# Mutations in a nanobody directed at TsaE

The target was TsaE from Gammaproteobacteria, a protein involved in making the threonylcarbamoyladenosine modification of tRNA. The site was a helical surface and its adjoining loops, and the binder was a nanobody (VHH) of 121 residues. Every structure and every effect on binding described here was computed rather than measured.

Target sequence: MKIENELEMLQAGAVFAKGLRPGLLIFLIGDLGAGKTTFVRGVLRALGHVGAVKSPTYNIVEPYELDNQLFYHFDLYRVSDAEELEYMGIRDYLRTDTISFVEWPDKGEGILPVADVVINFTINGTKRVLEMVAK

Starting nanobody sequence: EVQLVESGGGLVQPGGSLRLSCAASGRIFFIIVAGWFRQAPGKGRELVASISNLTDRTYYPDSVEGRFTISRDNAKRMVYLQMNSLRAEDTAVYYCAADILDPGGSESFYWGQGTQVTVSS

A model of the two together, with the target as the first chain:
Amino acid sequence: MKIENELEMLQAGAVFAKGLRPGLLIFLIGDLGAGKTTFVRGVLRALGHVGAVKSPTYNIVEPYELDNQLFYHFDLYRVSDAEELEYMGIRDYLRTDTISFVEWPDKGEGILPVADVVINFTINGTKRVLEMVAK
Amino acid sequence: EVQLVESGGGLVQPGGSLRLSCAASGRIFFIIVAGWFRQAPGKGRELVASISNLTDRTYYPDSVEGRFTISRDNAKRMVYLQMNSLRAEDTAVYYCAADILDPGGSESFYWGQGTQVTVSS
């Protein structure tokens, strides 16, 4: 799937939001600036969230509650040891009644469960390419 | 450069109605999502309605569902809140807010200045 600009990335998130169900774990894989956070923002905007949606690089996790559904947005970029996720209690976030988006999931290898969906973001000049794999 | 300006607040009796308007102006390519927040004295700001231009869906918390209706006119860059069956607990300052793409493709979040709604006999 080719993405031409920010609005199209937001729209891709909005389309993805139509298939959400409680308990989904979504891994977002790609380099800095590949559009991972913009995609998450598109999901949340599609569900009526108004206000900032920034990657929680320092806080690791940001919660959102929309239409009685709890969402978590993780950014593991600054995680140096996957055991840090155990200390923060990440298993308490990843429940059957929550939906979680995880940026930089390789930083949590060994601790994170298998994702339900993996989305690969590739930078191609000013454009982006998305590849979605259900697991 | 983008401005949101609310109007339509005032004093109303319980059970009454008010319609709030929000005019958006400035360098706007696309209003992604717009909403109304309220803030009662001593409380934080609470979302009471939103409308997504990505999906054309509206969202309301339980406290106002069935009584408040958000709508918009994107050509006029207007967002509205129809408030019916008003109660004393609806007394608050009401703020328009929006996430907006500028013509250069940058997204920014904006607040209006607020308009007072008072429900009192």
């Amino acid at each position: 799937m080719k993405i031409e600009n920010e609005l199209e990335m937001l729209q891709a998130g909005a389309v993805f939001a139509k298939g959400l169900r409680p308990g989904l774990l979504i891994f977002l894989i790609g380099d800095l600036g590949a559009g991972k956070t913009t995609f998450v923002r598109g999901v949340l905007r599609a569900l009526g969230h108004v206000g900032a949606v920034k990657s929680p690089t320092y806080n690791i996790v940001e919660p959102y509650e929309l239409d009685n559904q709890l969402f978590y947005h993780f950014d593991l970029y600054r995680v140096s040891d996957a055991e840090e996720l155990e200390y923060m209690g990440i298993r308490d976030y990843l429940r059957t009644d929550t939906i979680s988006f995880v940026e930089w999931p390789d930083k949590g290898e060994g601790i994170l469960p298998v994702a339900d969906v993996v989305i690969n973001f590739t930078i191609n000049g000013t454009k982006r390419v998305l590849e979605m794999v259900a697991k | 450069e983008v401005q949101l300006v609310e109007s339509g607040g005032g004093l109303v009796q319980p059970g009454g109605s008010l319609r709030l308007s929000c005019a958006a102006s400035g360098r706007i390519f696309f209003i992604i999502v717009a909403g109304w927040f309220r803030q009662a004295p001593g409380k934080g700001r609470e979302l009471v309605a939103s409308i997504s231009n990505l999906t054309d869906r509206t969202y309301y918390p339980d406290s106002v569902e069935g009584r408040f209706t958000i709508s918009r006119d994107n050509a006029k860059r207007m967002v509205y809140l129809q408030m019916n069956s008003l109660r004393a607990e609806d007394t608050a300052v009401y703020y328009c807010a929006a996430d907006i793409l500028d013509p250069g493709g940058s997204e920014s979040f904006y607040w209006g200045q607020g308009t007072q709604v008072t429900v009192s006999s």

Residues are numbered sequentially along each chain, not by an antibody scheme. On the target, the site comprised a nonpolar patch (Leu7, Leu10 and Ala14), a basic pair (Arg41 and Arg45), and a stretch from Ala46 to Ala52 that ran out of a helix into a loop. The starting nanobody met it with all three complementarity-determining regions (CDRs) and framework Phe37, and served as the first lead.

## 1. S52R

If S52R were made, binding to TsaE would probably be severely compromised, according to the prediction. Ser52 in CDR2 had hydrogen-bonded to the backbone of target Arg45 and rested against Ala46. The mutant could not be placed reliably on the target. A position so close to the target backbone plausibly had no room for a long, charged side chain, and Ser52 was kept.

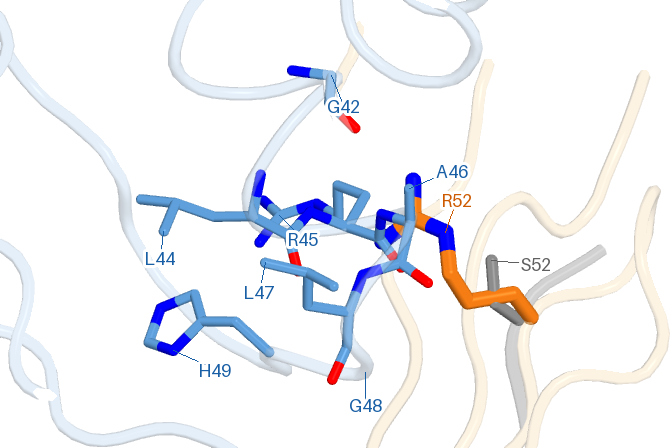
S52R laid onto the earlier design's pose, with the old side chain in gray, the new one in orange, and target residues including Arg45 and Ala46 in blue. These views use one predicted model apiece and draw its polar contacts as dashes; the discussion ignores those that don't recur across predictions.

## 2. V33L

If the binder took on V33L, its engagement with the target was expected to be greatly impaired. Val33 in CDR1 had nestled against target Arg45, Gly48 and Val50, whereas the leucine design had no dependable binding mode. Leucine is also nonpolar but branches farther from the backbone, which suggested a mismatch of shape. The current lead was unchanged.

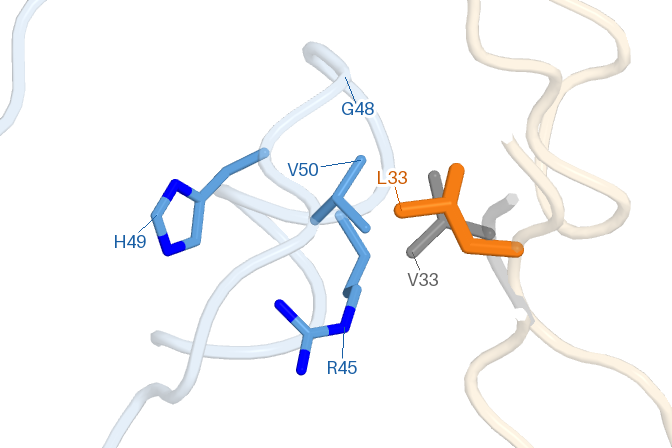
V33L beside target Arg45, Gly48, His49 and Val50.

## 3. V33W and Y59S

The sequence containing V33W and Y59S was predicted to bind far more loosely than the current lead, and was dropped. Tryptophan brought a large ring to the place where valine had met target Arg45, Gly48 and Val50. In CDR2, serine replaced a tyrosine that had hydrogen-bonded to the backbone of target Ala46 and lain against Leu47 and Gly48. No trustworthy complex emerged, and either crowding or lost contact could have been responsible.

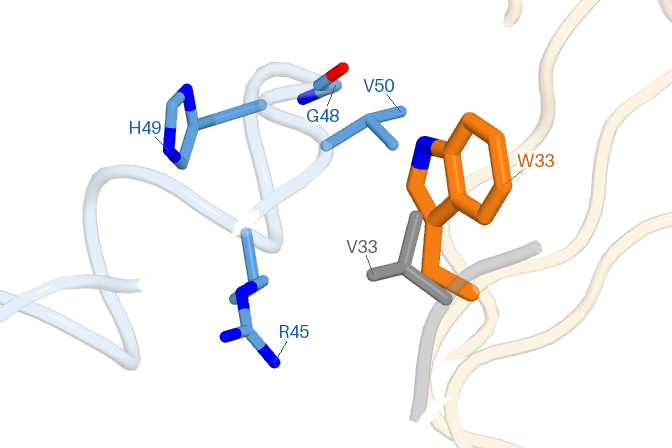
V33W with target Arg45, Gly48, His49 and Val50.

## 4. E107R

With E107R, the modelled hold of the binder on the target loosened sharply. Glu107 in CDR3 had formed salt bridges with target Arg41 and Arg45, while lying near the like charge of Glu6. The mutant's position was uncertain, but a positive side chain beside those arginines would probably be repelled. The mutation was not retained.

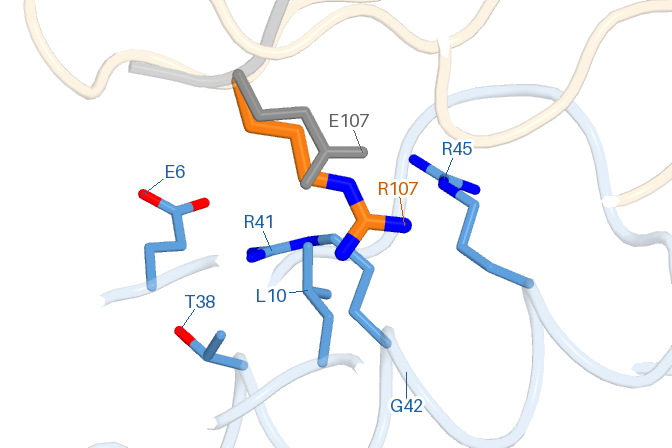
E107R laid onto the earlier design's pose, near target Glu6, Arg41 and Arg45.

## 5. T55I

Once T55I was made, the binder was predicted to grip more loosely than the current lead, which stayed in place. Thr55 in CDR2 had touched target Ala46 and hydrogen-bonded to its backbone. Isoleucine still touched Ala46 and also reached Ala14 and Lys18, but the hydrogen bond disappeared, as did the contact of binder Val33 with target Gly48. The added packing apparently did not repay the loss of the hydroxyl.

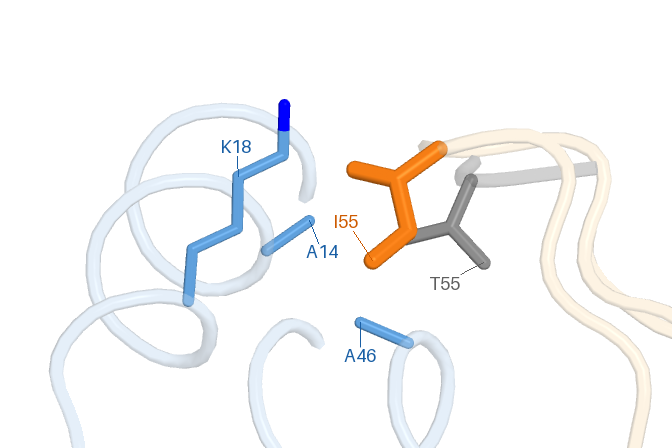
T55I with target Ala14, Lys18 and Ala46.

## 6. V33I and A34W

The model suggested that V33I with A34W, both in CDR1, left affinity higher than before, and this design became the current lead. Ile33 kept valine's contacts with target Arg45, Gly48 and Val50, consistent with their shared branching at the β-carbon. Trp34, like the alanine before it, only grazed Val50.

Elsewhere, binder Phe29 gained contact with target Leu7, and binder framework Leu47 with target Val50. Binder Glu107 settled against target Arg41 but lost its salt bridge to Arg45. Target Gly51 lost its hydrogen bond with binder Asp99 and its contact with Phe109. Neither mutation was tested alone, so the gain could be credited only to the pair.

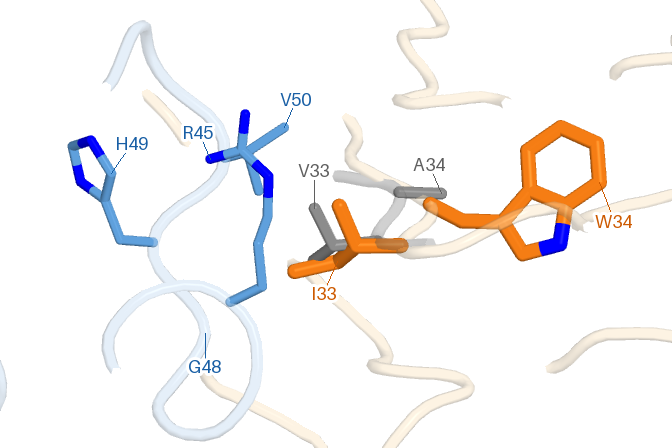
V33I and A34W with target Arg45, Gly48, His49 and Val50.

## 7. I33H and F109Y

If I33H and F109Y were made together, the prediction was that binding would be badly compromised. Histidine put a polar ring where Ile33 had fitted against target Arg45, Gly48 and Val50. Tyrosine added a hydroxyl to the CDR3 ring that had leaned on Val50. Added polarity around this nonpolar target residue may have been costly, but the complex was poorly defined and the two effects could not be separated. Both mutations were discarded.

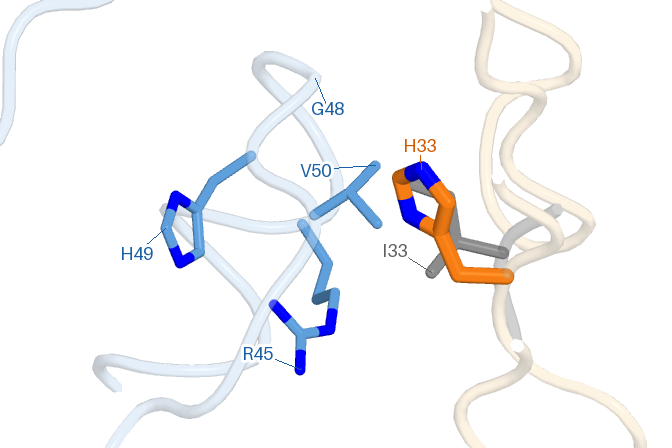
I33H beside target Arg45, Gly48, His49 and Val50.

## 8. G35E

If the binder took on G35E, its engagement was predicted to be severely impaired. Gly35 in CDR1 had made only marginal contact with target Val50, and the glutamate design could not be positioned with confidence. Glycine may have mattered for the space it left, since glutamate would bring both bulk and charge toward a nonpolar contact. The current lead kept its glycine.

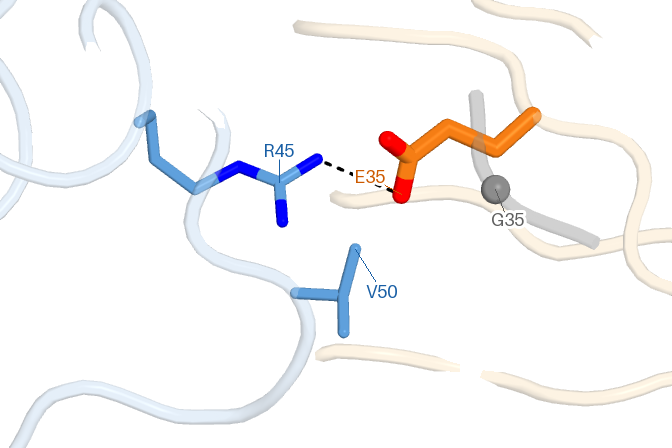
G35E with target Arg45 and Val50.

## 9. I33Y

The sequence containing I33Y bound far more loosely in the calculations, and was set aside. Ile33 had fitted against target Arg45, Gly48 and Val50, and no reliable arrangement was found with tyrosine. Because this mutation was made alone, it suggested that a bulky ring at this CDR1 position was enough to spoil the fit.

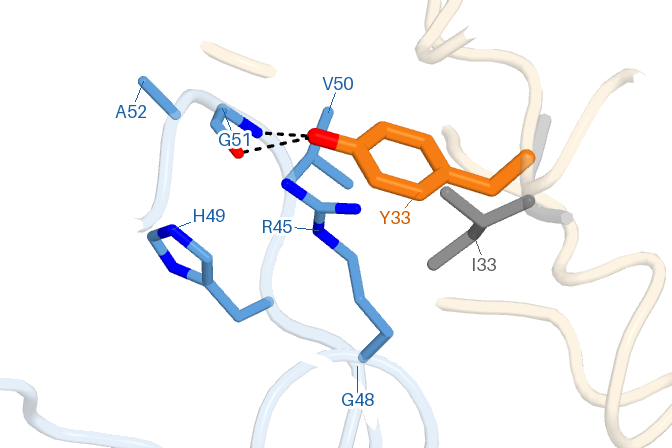
I33Y with target Arg45 and the loop from Gly48 to Ala52.

## 10. F109L

With F109L, the predicted hold on the target tightened, and the mutation joined V33I and A34W in the current lead. Phe109 in CDR3 had rested on target Val50, whereas leucine lay against Gly51. Binder Asp99 regained its hydrogen bond to the Gly51 backbone, and binder Glu107 its salt bridge with target Arg45. Packing was lost between binder Leu47 and target Val50, and between Glu107 and target Arg41. The smaller side chain may have let CDR3 sit more favorably for its polar interactions.

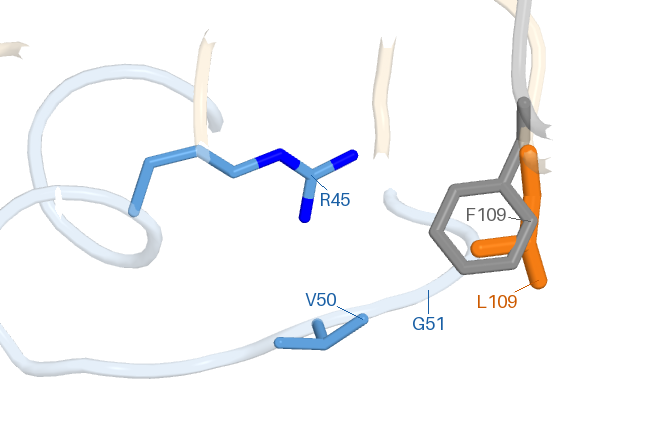
F109L with target Arg45, Val50 and Gly51.

## 11. L54P

Once L54P was made, the binder was expected to grip far more loosely than the current lead did. In that lead, Leu54 of CDR2 covered target Leu10 and Ala14, while the proline design yielded no credible complex. Proline has less reach and restricts the backbone, so it could have uncovered the nonpolar patch, distorted the loop, or both. Leucine was retained.

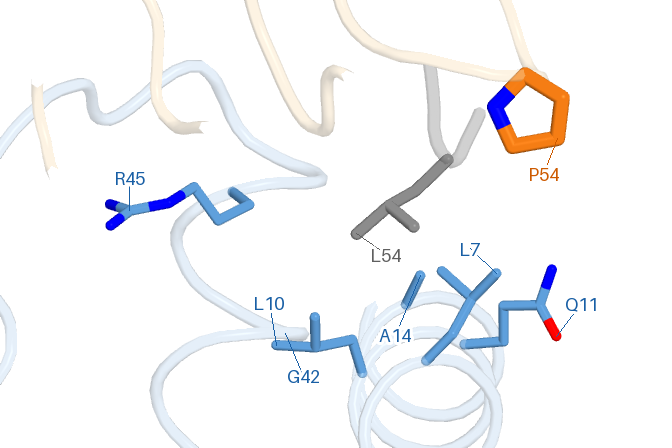
L54P laid onto the earlier design's pose, near target Leu10, Ala14 and Gly42.

## 12. I33L

The model suggested that I33L left affinity much lower than before, so the current lead stood. The contacts of Ile33 with target Arg45, Gly48 and Val50 gave way to an uncertain binding mode. Leucine and isoleucine are isomers, making size and hydrophobicity unlikely explanations. Together with V33L, the result pointed to a preference for branching at the β-carbon.

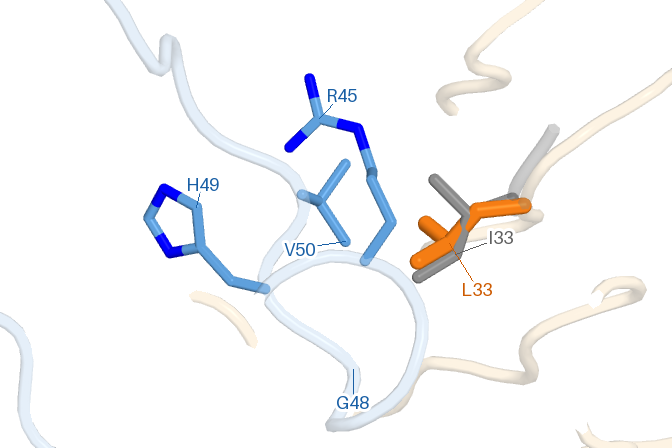
I33L beside target Arg45, Gly48, His49 and Val50.

## 13. D99W

If D99W were made, binding would probably be compromised, the calculations indicated. Asp99 in CDR3 had formed a salt bridge with target Arg45 and a hydrogen bond to the Gly51 backbone. Tryptophan instead lay against target Arg45, Val50 and Ala52 and hydrogen-bonded to the Val50 backbone. Binder Leu47 regained contact with Val50, while binder Leu109 parted from Gly51. Broader packing seemed a poor exchange for the charge pairing, and Asp99 stayed.

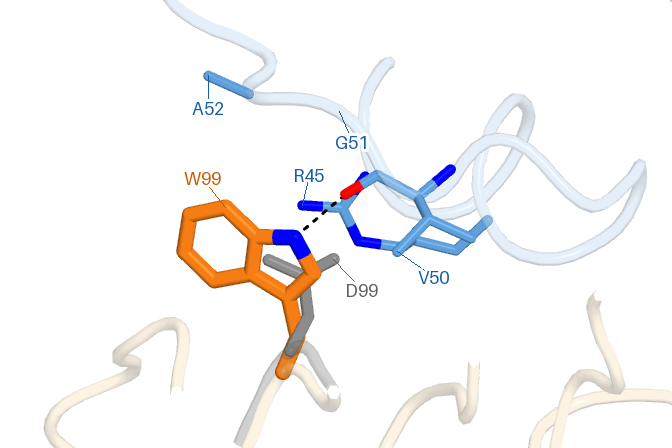
D99W with target Arg45, Val50, Gly51 and Ala52.

## 14. S50L and L54D

If the binder took on S50L and L54D in CDR2, its engagement was expected to be heavily impaired. S50L removed the serine that had hydrogen-bonded to the backbone of target Gly48. L54D introduced a charge where leucine had covered target Leu10 and Ala14. Either change might explain why the design could not be placed reliably, and neither was carried forward.

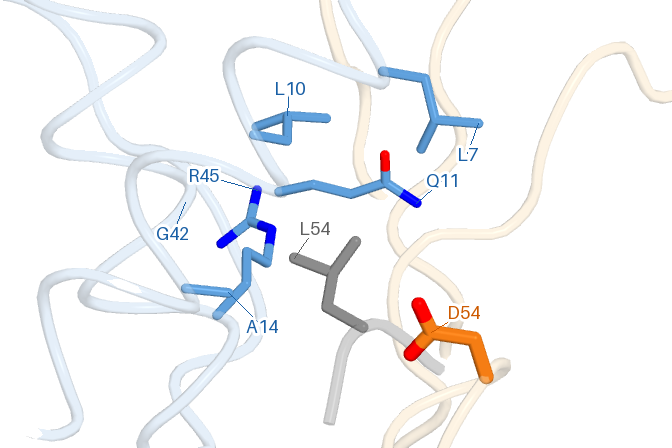
L54D laid onto the earlier design's pose, near target Leu10, Ala14 and Arg45.

## 15. E107A

The sequence containing E107A was predicted to bind more tightly, and became the current lead. Glu107 in CDR3 had paired with target Arg41 and Arg45 but sat close to Glu6. Alanine lay against Arg41 and hydrogen-bonded to it through its own backbone. Binder Asp99 gained a salt bridge with Arg41 and lost its hydrogen bond to target Gly51. Binder Leu47 and Leu54 gained contact with target Val50 and Gly42, respectively.

A small neutral residue plausibly relieved repulsion from Glu6 while Asp99 took over the pairing with Arg41. This reading also fitted E107R, which would have created a new repulsion from the target's arginines.

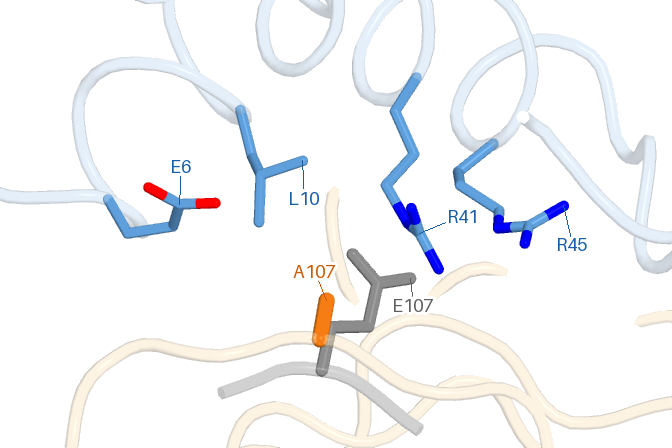
E107A with target Glu6, Leu10, Arg41 and Arg45.

## 16. I33F

With I33F, the computed hold on the target loosened greatly, and the mutation was rejected. No well-defined interface replaced the one in which Ile33 had met target Arg45, Gly48 and Val50. Phenylalanine lacks the hydroxyl of tyrosine yet also fared badly, which implicated the bulk and flat shape of the ring.

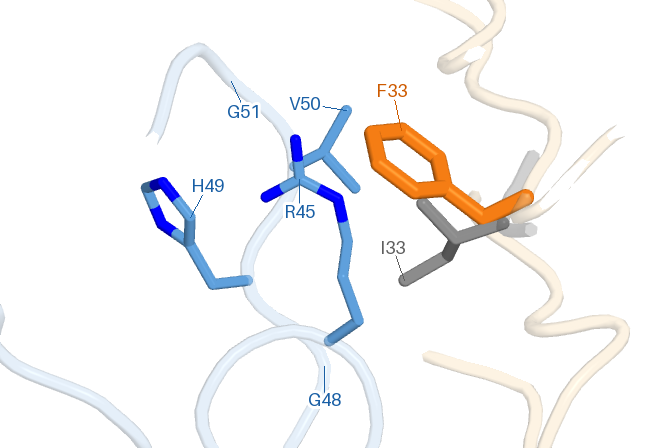
I33F with target Arg45, Gly48, Val50 and Gly51.

## 17. L54I

Once L54I was made, the predicted grip was far looser than that of the current lead, which was kept. Leu54 in CDR2 had touched target Leu10, Ala14 and Gly42, whereas the isoleucine design had no dependable placement. The preference was the reverse of that at position 33. Here, branching next to the backbone may have crowded the loop or fitted the target surface poorly.

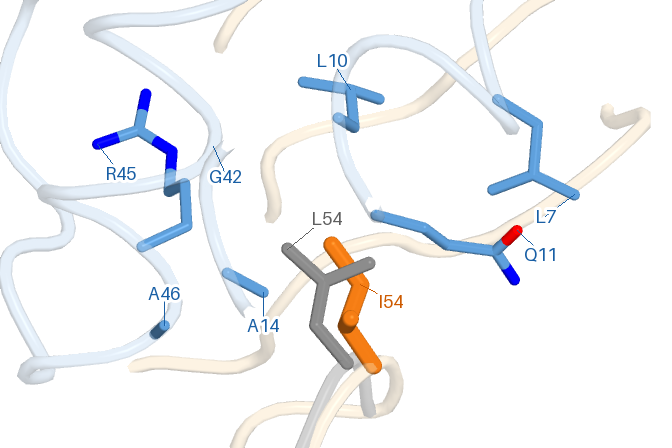
L54I with target Leu10, Ala14, Gly42 and Arg45.

## 18. Y59V

The model suggested that Y59V left affinity higher than before, and the mutation was retained. In the current lead, Tyr59 of CDR2 no longer made its starting contacts and rested on target Asp67. Valine only brushed target Leu47 and Gly48, but binder Arg57 now lay against target Leu47 and formed a salt bridge with Asp67. Binder Thr55 also recovered its hydrogen bond to the target Ala46 backbone, while the binder's own Leu47 lost contact with target Val50. The benefit was probably indirect, with the smaller side chain making room for its neighbors.

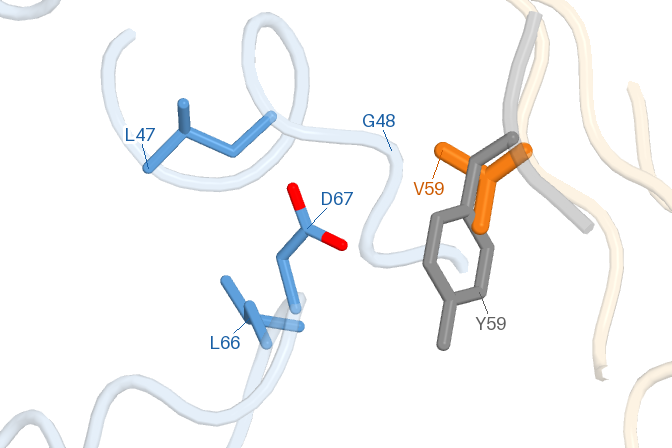
Y59V with target Leu47, Gly48, Leu66 and Asp67.

## The final design

The best design overall carried V33I, A34W, Y59V, E107A and F109L. It was predicted to bind far better than the starting nanobody, and its interface was modelled with confidence.

Final sequence: EVQLVESGGGLVQPGGSLRLSCAASGRIFFIIIWGWFRQAPGKGRELVASISNLTDRTVYPDSVEGRFTISRDNAKRMVYLQMNSLRAEDTAVYYCAADILDPGGSASLYWGQGTQVTVSS

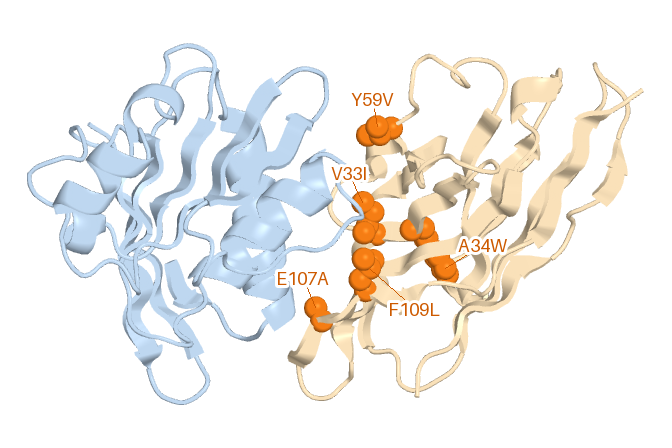
The whole final complex, with the target in pale blue, the binder in pale orange, and the side chains that differ from the start as orange spheres.

## What the predictions favored against TsaE

The predictions favored closely fitted aliphatic side chains at binder positions 33 and 54. Position 33, against target Arg45, Gly48 and Val50, suited β-branched valine or isoleucine, the latter adopted together with Trp34. Position 54 suited leucine, over target Leu10, Ala14 and Gly42. Binder Phe29, Phe30, Ile32 and Leu101 covered target Leu7 and Leu10, and binder Phe37 met target Val50, although these positions were not varied. At position 109, beside the target loop, leucine was preferred to phenylalanine.

For the target's exposed backbone from Arg45 to Gly48, the favored designs kept the small hydroxyl residues Ser50, Ser52 and Thr55. Target Arg41 and Arg45 were best served by binder Asp99 with a small neutral residue at 107. Valine at 59 was favored, apparently because it let binder Arg57 pair with target Asp67.

The predictions argued against leucine or aromatic rings at binder position 33, proline or isoleucine at 54, large charged residues at 35 and 52, and arginine at 107. They also disfavored trading the polar interactions of Thr55 or Asp99 for more nonpolar contact.